Interviewer: What surface does this minibinder cover on its target, a nuclear transport factor 2 family protein from Actinomycetota?

The target sequence is: MSDELAIRNVVARLAMLSDGGDLEEYVDLFTDDARWDMPGGELQGRDNLLAGAIERRAAGTVGPGSNTRHVIATQTVEVDGDEAVSDAYWQFWVNTATEPSIALFGTYRDRLVRTGGGWKLAHRTIAFG

The 63-residue binder starts as: MTRAELEEKFDEALEAADDKDPEMRAIAKKFLKSPFGDNLDLFEKFVKALEEKGIKALSNLLF

Modelled complex:
């Protein structure tokens, strides 16, 4: 599998695992010190990123039964040795079991690093709009 | 709970939040006007999270 394809799979799997997968597999896609920068906040480290995903599941706004989905859309990937940048549009869909609609649109700028366990997310910058 | 009641609670929770992030507040208002606001069960869950944990919890729930 090419590096670009592996990185695209990491970005896709992050959305799919958050929405409906095993959160232990989800957190394994981050580096230990990974960071999310987002409107209104930031999360630093695997434990905090996992806690965020657990909160979304417990609130019922993301995950099985929520009828919501994150969709990764237009994406570019640039690989430079053991580092990479992925830029993607994301969409947050609601009412997915009935009349699906887009509630939010935004961008991810992701920095990824190659590790012994594969490509992992080191830094995600989330923008809205 | 009706949509109007949830909107009022959402506005009250935003005003009560001690975080002064105008970008996140603007995003929250746009979110209410999206098709999300027609799903009252999901909307109520967002309001409860905002009331319990403030505007930073809303950021986490959206992203």
């Amino acid at each position: 599998m090419s590096d670009e394809l592996a990185i695209r799979n990491v970005v896709a799997r992050l959305a799919m695992l958050s929405d409906g997968g095993d959160l232990e597999e989800y957190v394994d896609l981050f580096t230990d010190d990974a960071r999310w920068d987002m409107p209104g906040g930031e999360l630093q480290g695997r434990d905090n990123l996992l806690a965020g995903a657990i909160e979304r599941r417990a609130a019922g706004t993301v995950g099985p039964g929520s009828n919501t989905r994150h969709v990764i859309a237009t994406q570019t990937v640039e690989v430079d040795g053991d580092e990479a940048v992925s830029d993607a549009y994301w969409q947050f869909w609601v009412n997915t079991a009935t009349e699906p609609s887009i509630a939010l649109f935004g961008t991810y700028r992701d920095r990824l690093v190659r590790t012994g366990g594969g490509w992992k997310l080191a830094h995600r910058t989330i923008a809205f709009g | 709970m009706t949509r109007a009641e949830l909107e009022e609670k959402f506005d009250e929770a935003l005003e009560a939040a001690d975080d002064k992030d105008p970008e996140m507040r603007a995003i929250a208002k746009k979110f209410l006007k999206s098709p999300f606001g027609d799903n009252l069960d999901l909307f109520e869950k967002f309001v409860k999270a905002l009331e319990e944990k403030g505007i930073k919890a809303l950021s986490n729930l959206l992203f």

Designer: It covers a largely hydrophobic stretch of the target's strands, including W90, V94, A103, L104 and F128. Around that lie loops at P39–G40 and G60–T61, and a helix bearing the charged E55 and R56. All the structures and effects here come from computer prediction, and none is confirmed by experiment.

Interviewer: What does F46Y do in the binder's third helix?

Designer: It is predicted to boost binding and joins the parent sequence, the best design so far, on which each new variant is built. Tyrosine adds a hydroxyl and keeps the ring against target T61. Binder L61 gains contact with target A59, while binder N60 loses a backbone hydrogen bond to target R56, so the benefit may involve a shift in nearby packing.

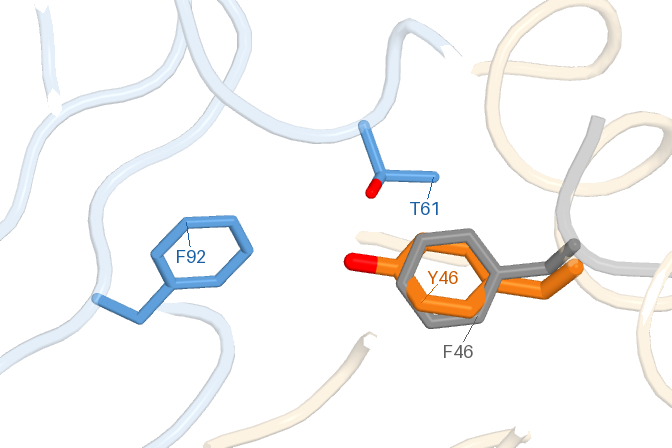
F46Y beside target T61 and F92, with the old side chain gray, the new one orange and target residues blue. These views use one predicted model apiece and draw its polar contacts as dashes; the text follows the consensus of the predictions, so the two can differ.

Interviewer: And D38N, in the loop before that helix?

Designer: It ranks higher and is carried forward. The mutation removes a negative charge with little change in shape. Neither residue has a stable contact with the target, so the contacts leave the gain unexplained.

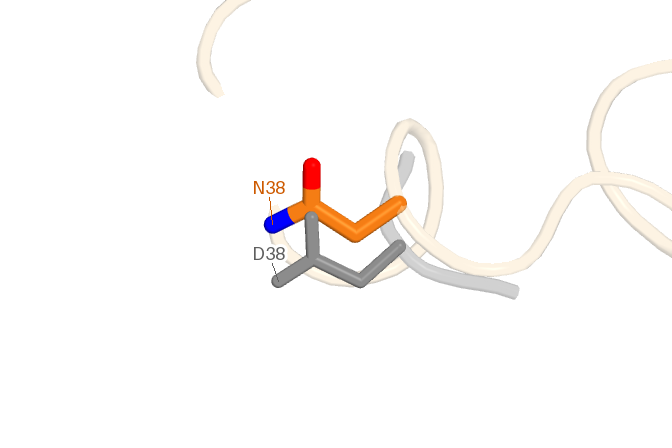
D38N, with no target residue near enough to show.

Interviewer: What about L62P in the fourth helix?

Designer: That variant is predicted to bind far more weakly, and leucine stays. L62 rests against target L104, whereas with proline the binder cannot be placed reliably. Proline has less hydrophobic reach and no backbone amide hydrogen, so it may disrupt both the packing and the helix.

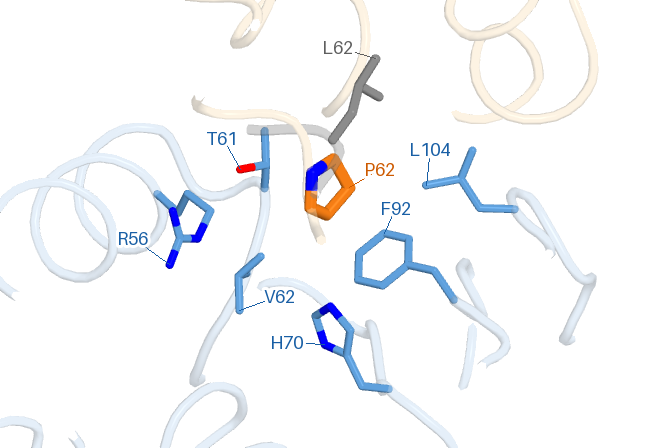
L62P among target R56, T61, V62, H70, F92 and L104.

Interviewer: How does E23M fare in the second helix?

Designer: It ranks lower and is dropped. Glutamate only grazes target P39, and methionine settles against it. The closer contact doesn't explain the loss, though a charged side chain may suit this edge of the interface better.

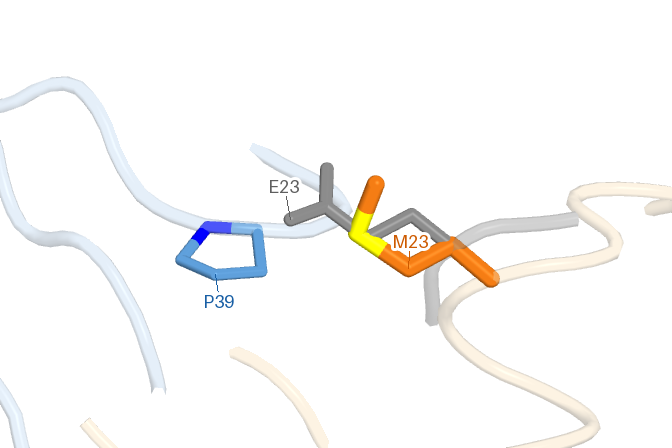
E23M next to target P39.

Interviewer: What happens with K45H in the third helix?

Designer: It is predicted to diminish binding, so lysine remains. Histidine keeps the contact with target G60 and adds a hydrogen bond to the backbone of target A59, while binder S34 gains contact with target A103. These additions don't account for the result, and an extra hydrogen bond need not mean a better design.

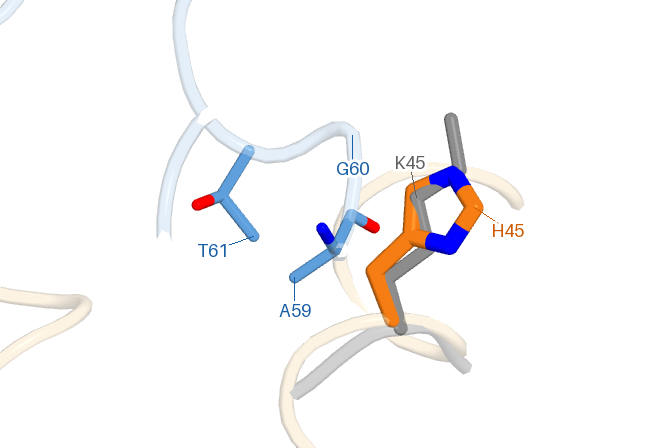
K45H beside target A59, G60 and T61.

Interviewer: And F36L, in the loop between the second and third helices?

Designer: It ranks about the same and isn't kept. Phenylalanine lies against target V94 and A103, while leucine retains only V94. The aromatic ring appears dispensable here.

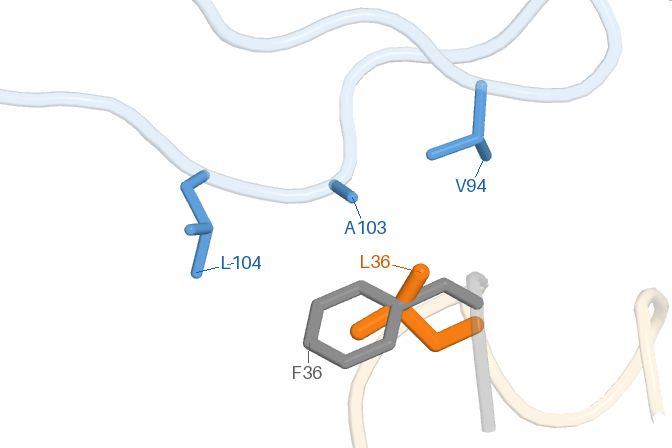
F36L near target V94, A103 and L104.

Interviewer: What does D21L do in the loop before the second helix?

Designer: The variant is predicted to bind more weakly and is set aside. Aspartate just brushes target G40 in the parent sequence, and leucine packs against it. Glycine offers mostly backbone, which may favor a polar partner, and in the starting design D21 does hydrogen-bond there.

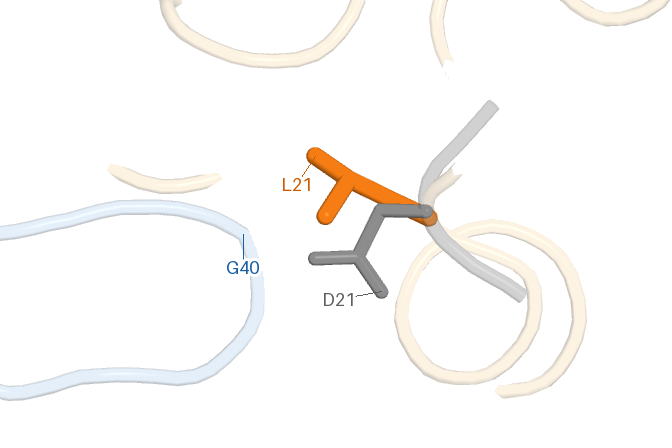
D21L next to target G40.

Interviewer: What about D11I in the first helix?

Designer: This mutation is predicted to boost binding and enters the parent sequence. Neither side chain holds a contact with the target, but others shift. Binder K30 meets target F128, and binder F31 and S34 meet target A103. Meanwhile binder F36, N39 and L61 lose contacts with target A103, N95 and E55, respectively. The effect is presumably indirect, perhaps through how the binder's helices settle.

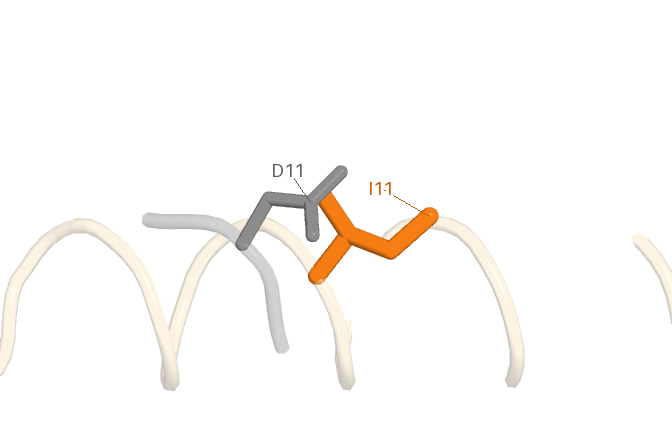
D11I, with no target residue within drawing range.

Interviewer: How does M24D fare in the second helix?

Designer: It ranks far lower, so methionine stays. M24 covers target P39 and G40, whereas aspartate hardly reaches G40. Neighboring contacts rearrange, with binder I27 leaving target F128 and binder F31 arriving there. A short, charged side chain probably cannot replace nonpolar packing against the proline ring.

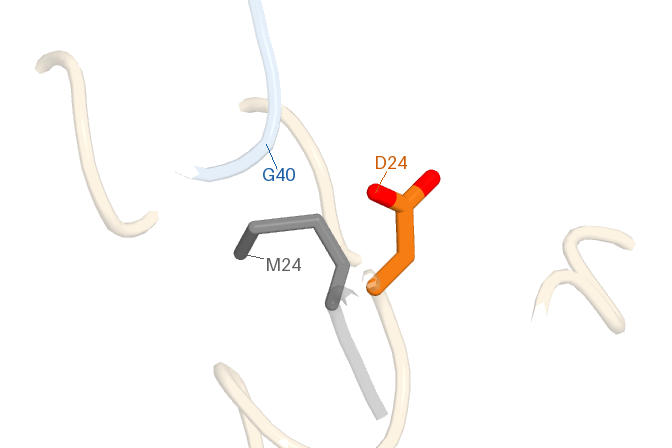
M24D near target G40, with the old binder overlaid on the new pose.

Interviewer: And N39S, just before the third helix?

Designer: Predicted binding is essentially unchanged, and the parent sequence keeps asparagine. Both residues only skim target N95 in this background, so there seems little for the shorter serine to lose.

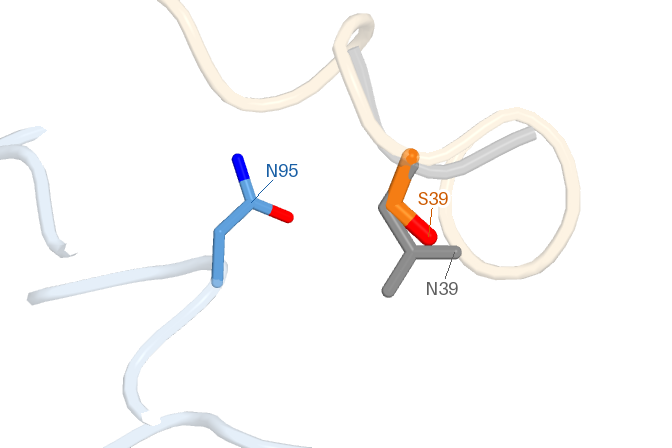
N39S beside target N95.

Interviewer: What happens with P35A in the same loop?

Designer: It is predicted to diminish binding sharply and is discarded. Proline sits against target S101, and its backbone hydrogen-bonds to target N95. Alanine merely brushes target A103. Binder N39 gains a hydrogen bond to N95, but binder F31 and S34 lose A103, and binder L42 loses target T68. Proline's rigid ring may hold the loop in a shape that fits the strands.

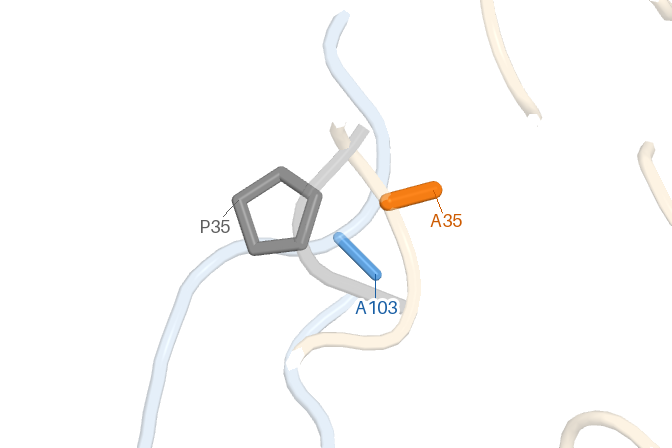
P35A near target A103, with the old binder superimposed on the new pose.

Interviewer: What does F36M do?

Designer: It ranks higher and becomes part of the parent sequence. Phenylalanine packs against target V94, while methionine touches V94 and A103 only lightly, and binder N39 regains its hydrogen bond to target N95. Since leucine makes no difference in an earlier background, removing the ring may not be enough. Methionine's flexible, unbranched chain might let the loop settle better.

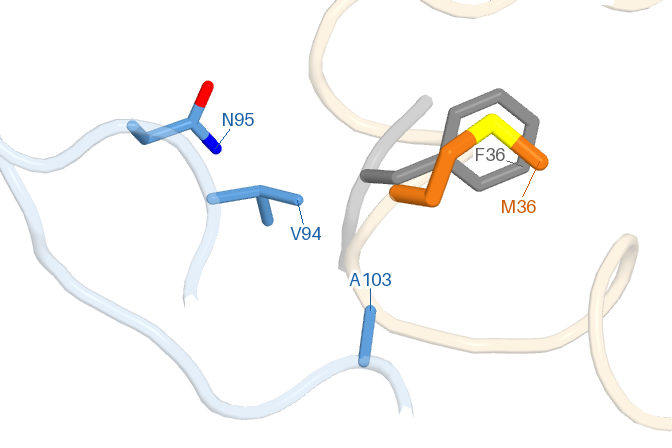
F36M among target V94, N95 and A103.

Interviewer: And A17G, in the loop after the first helix?

Designer: The variant ranks level with the parent sequence and isn't adopted. Neither residue engages the target, and the added backbone freedom of glycine seems tolerated here.

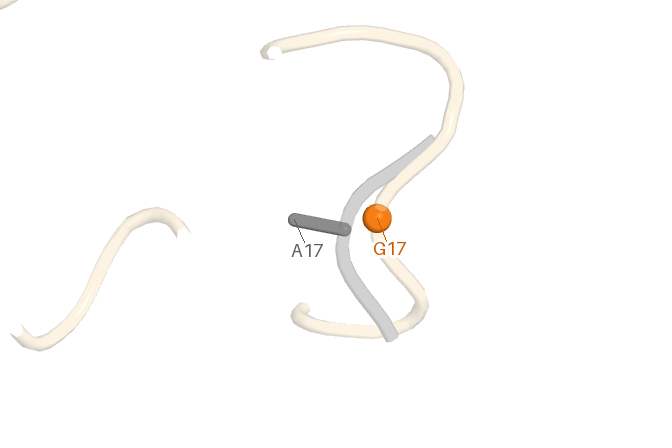
A17G, with no target residue close enough to appear.

Interviewer: What about L40P, at the start of the third helix?

Designer: It is predicted to bind more weakly, so leucine remains. Neither residue makes a lasting target contact. The cost may lie within the binder, where proline could strain the backbone or remove internal packing.

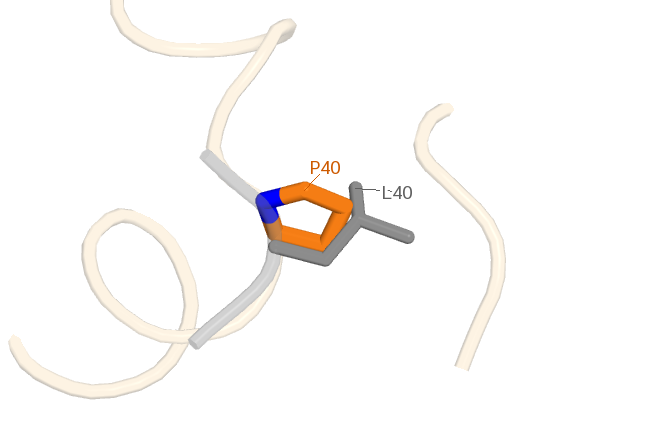
L40P, with no target residue near enough to draw.

Interviewer: How does P35A fare now that methionine is its neighbor?

Designer: Again it ranks far lower, and proline stays. Here P35 lies against target S101 and I102. Alanine holds neither contact, and binder S34 again loses target A103. The same result in both backgrounds strengthens the inference that proline supplies packing and loop shape together.

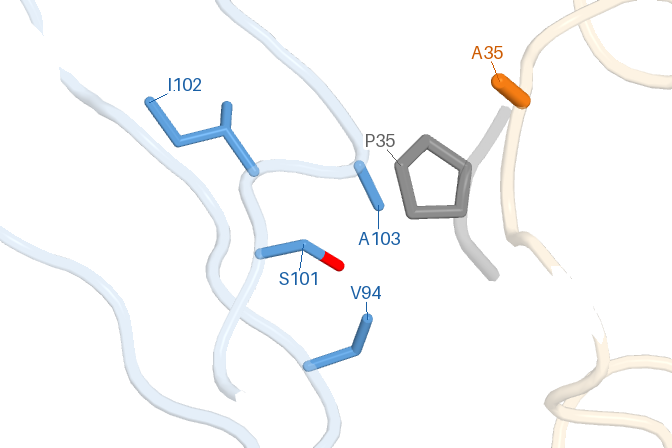
P35A near target V94, S101, I102 and A103.

Interviewer: And N39S in this parent sequence?

Designer: This time it is predicted to diminish binding, and it is dropped. Asparagine now hydrogen-bonds to target N95, which serine scarcely reaches. Elsewhere, binder E23 loses target P39, and the backbone of binder F63 gains a hydrogen bond to target W36. The two serine variants suggest that asparagine's length matters when the loop positions it to bond.

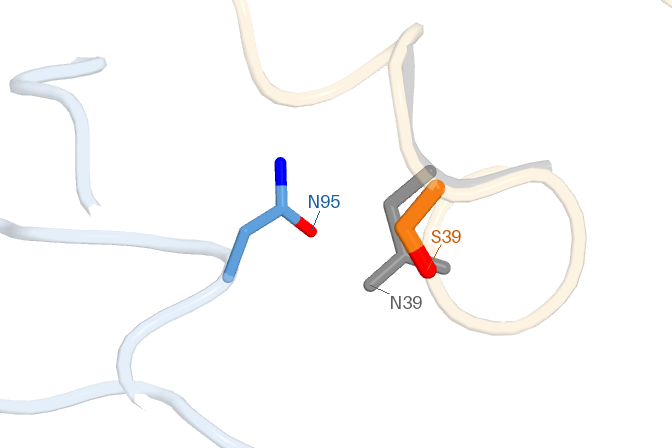
N39S next to target N95.

Interviewer: What does E7Q do in the first helix?

Designer: It leaves predicted binding about where it is, and glutamate stays. Neither residue has a consistent contact with the target, and this charge appears to matter little.

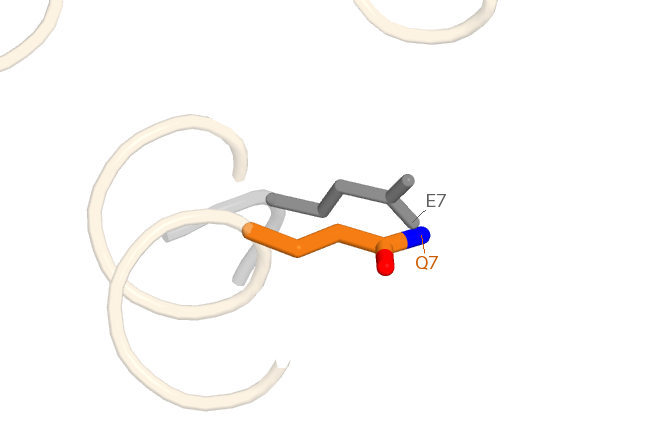
E7Q, with no target residue close enough to show.

Interviewer: What about I27T in the second helix?

Designer: That variant is predicted to bind much more weakly and isn't kept. Isoleucine spans target P39 and F128, while threonine retains only F128. Both branch near the backbone, but threonine is smaller and polar, so it probably leaves this hydrophobic space poorly filled.

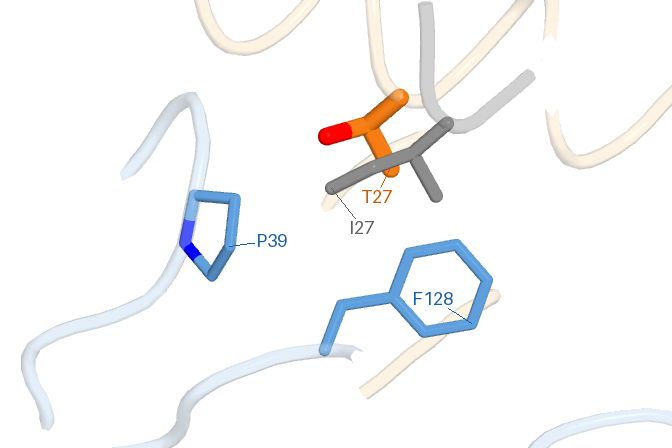
I27T beside target P39 and F128.

Interviewer: And K30F, a turn along that helix?

Designer: It ranks about the same, so lysine stays. Lysine already leans on target F128, and phenylalanine reaches both F128 and L104. The nonpolar stem of lysine may provide all the packing that is useful here.

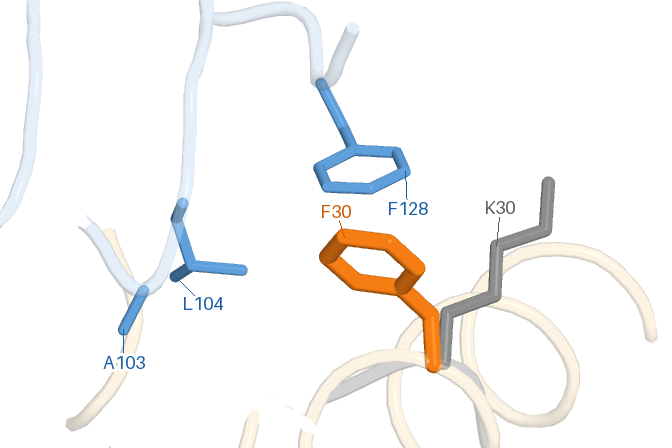
K30F near target A103, L104 and F128.

Interviewer: Which design comes out best overall?

Designer: The one carrying D11I+F36M+D38N+F46Y. It is predicted to bind far more tightly than the starting design, and its interface is modelled with confidence.

Its sequence is: MTRAELEEKFIEALEAADDKDPEMRAIAKKFLKSPMGNNLDLFEKYVKALEEKGIKALSNLLF

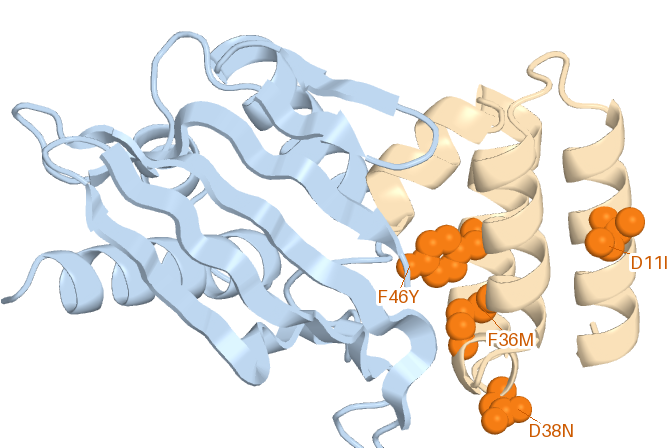
The whole final complex, with the target pale blue, the binder pale orange and the side chains of D11I+F36M+D38N+F46Y as orange spheres.

Interviewer: So what does this target want from a binder?

Designer: The predictions favor nonpolar side chains at binder M24 and I27, covering target P39, G40 and F128, and a proline at binder position 35 against target S101 and I102. Binder L62 on target L104 also looks important, though its only replacement is proline, which confounds packing with backbone effects. Binder F63 lies in the hydrophobic patch around target W90, while binder K53 forms a salt bridge with target E55 and binder N60 hydrogen-bonds to the same helix, but no variant tests those three.

Around that core, the predictions favor tyrosine at binder position 46, flexible methionine at 36 and an asparagine at 39 that can reach target N95. Isoleucine at 11 and asparagine at 38 help without steady target contact. They disfavor shorter, polar residues at 24 and 27, alanine at 35, proline at the helical positions 40 and 62, histidine at 45, and hydrophobic replacements for the acidic residues at 21 and 23, even where those add contact.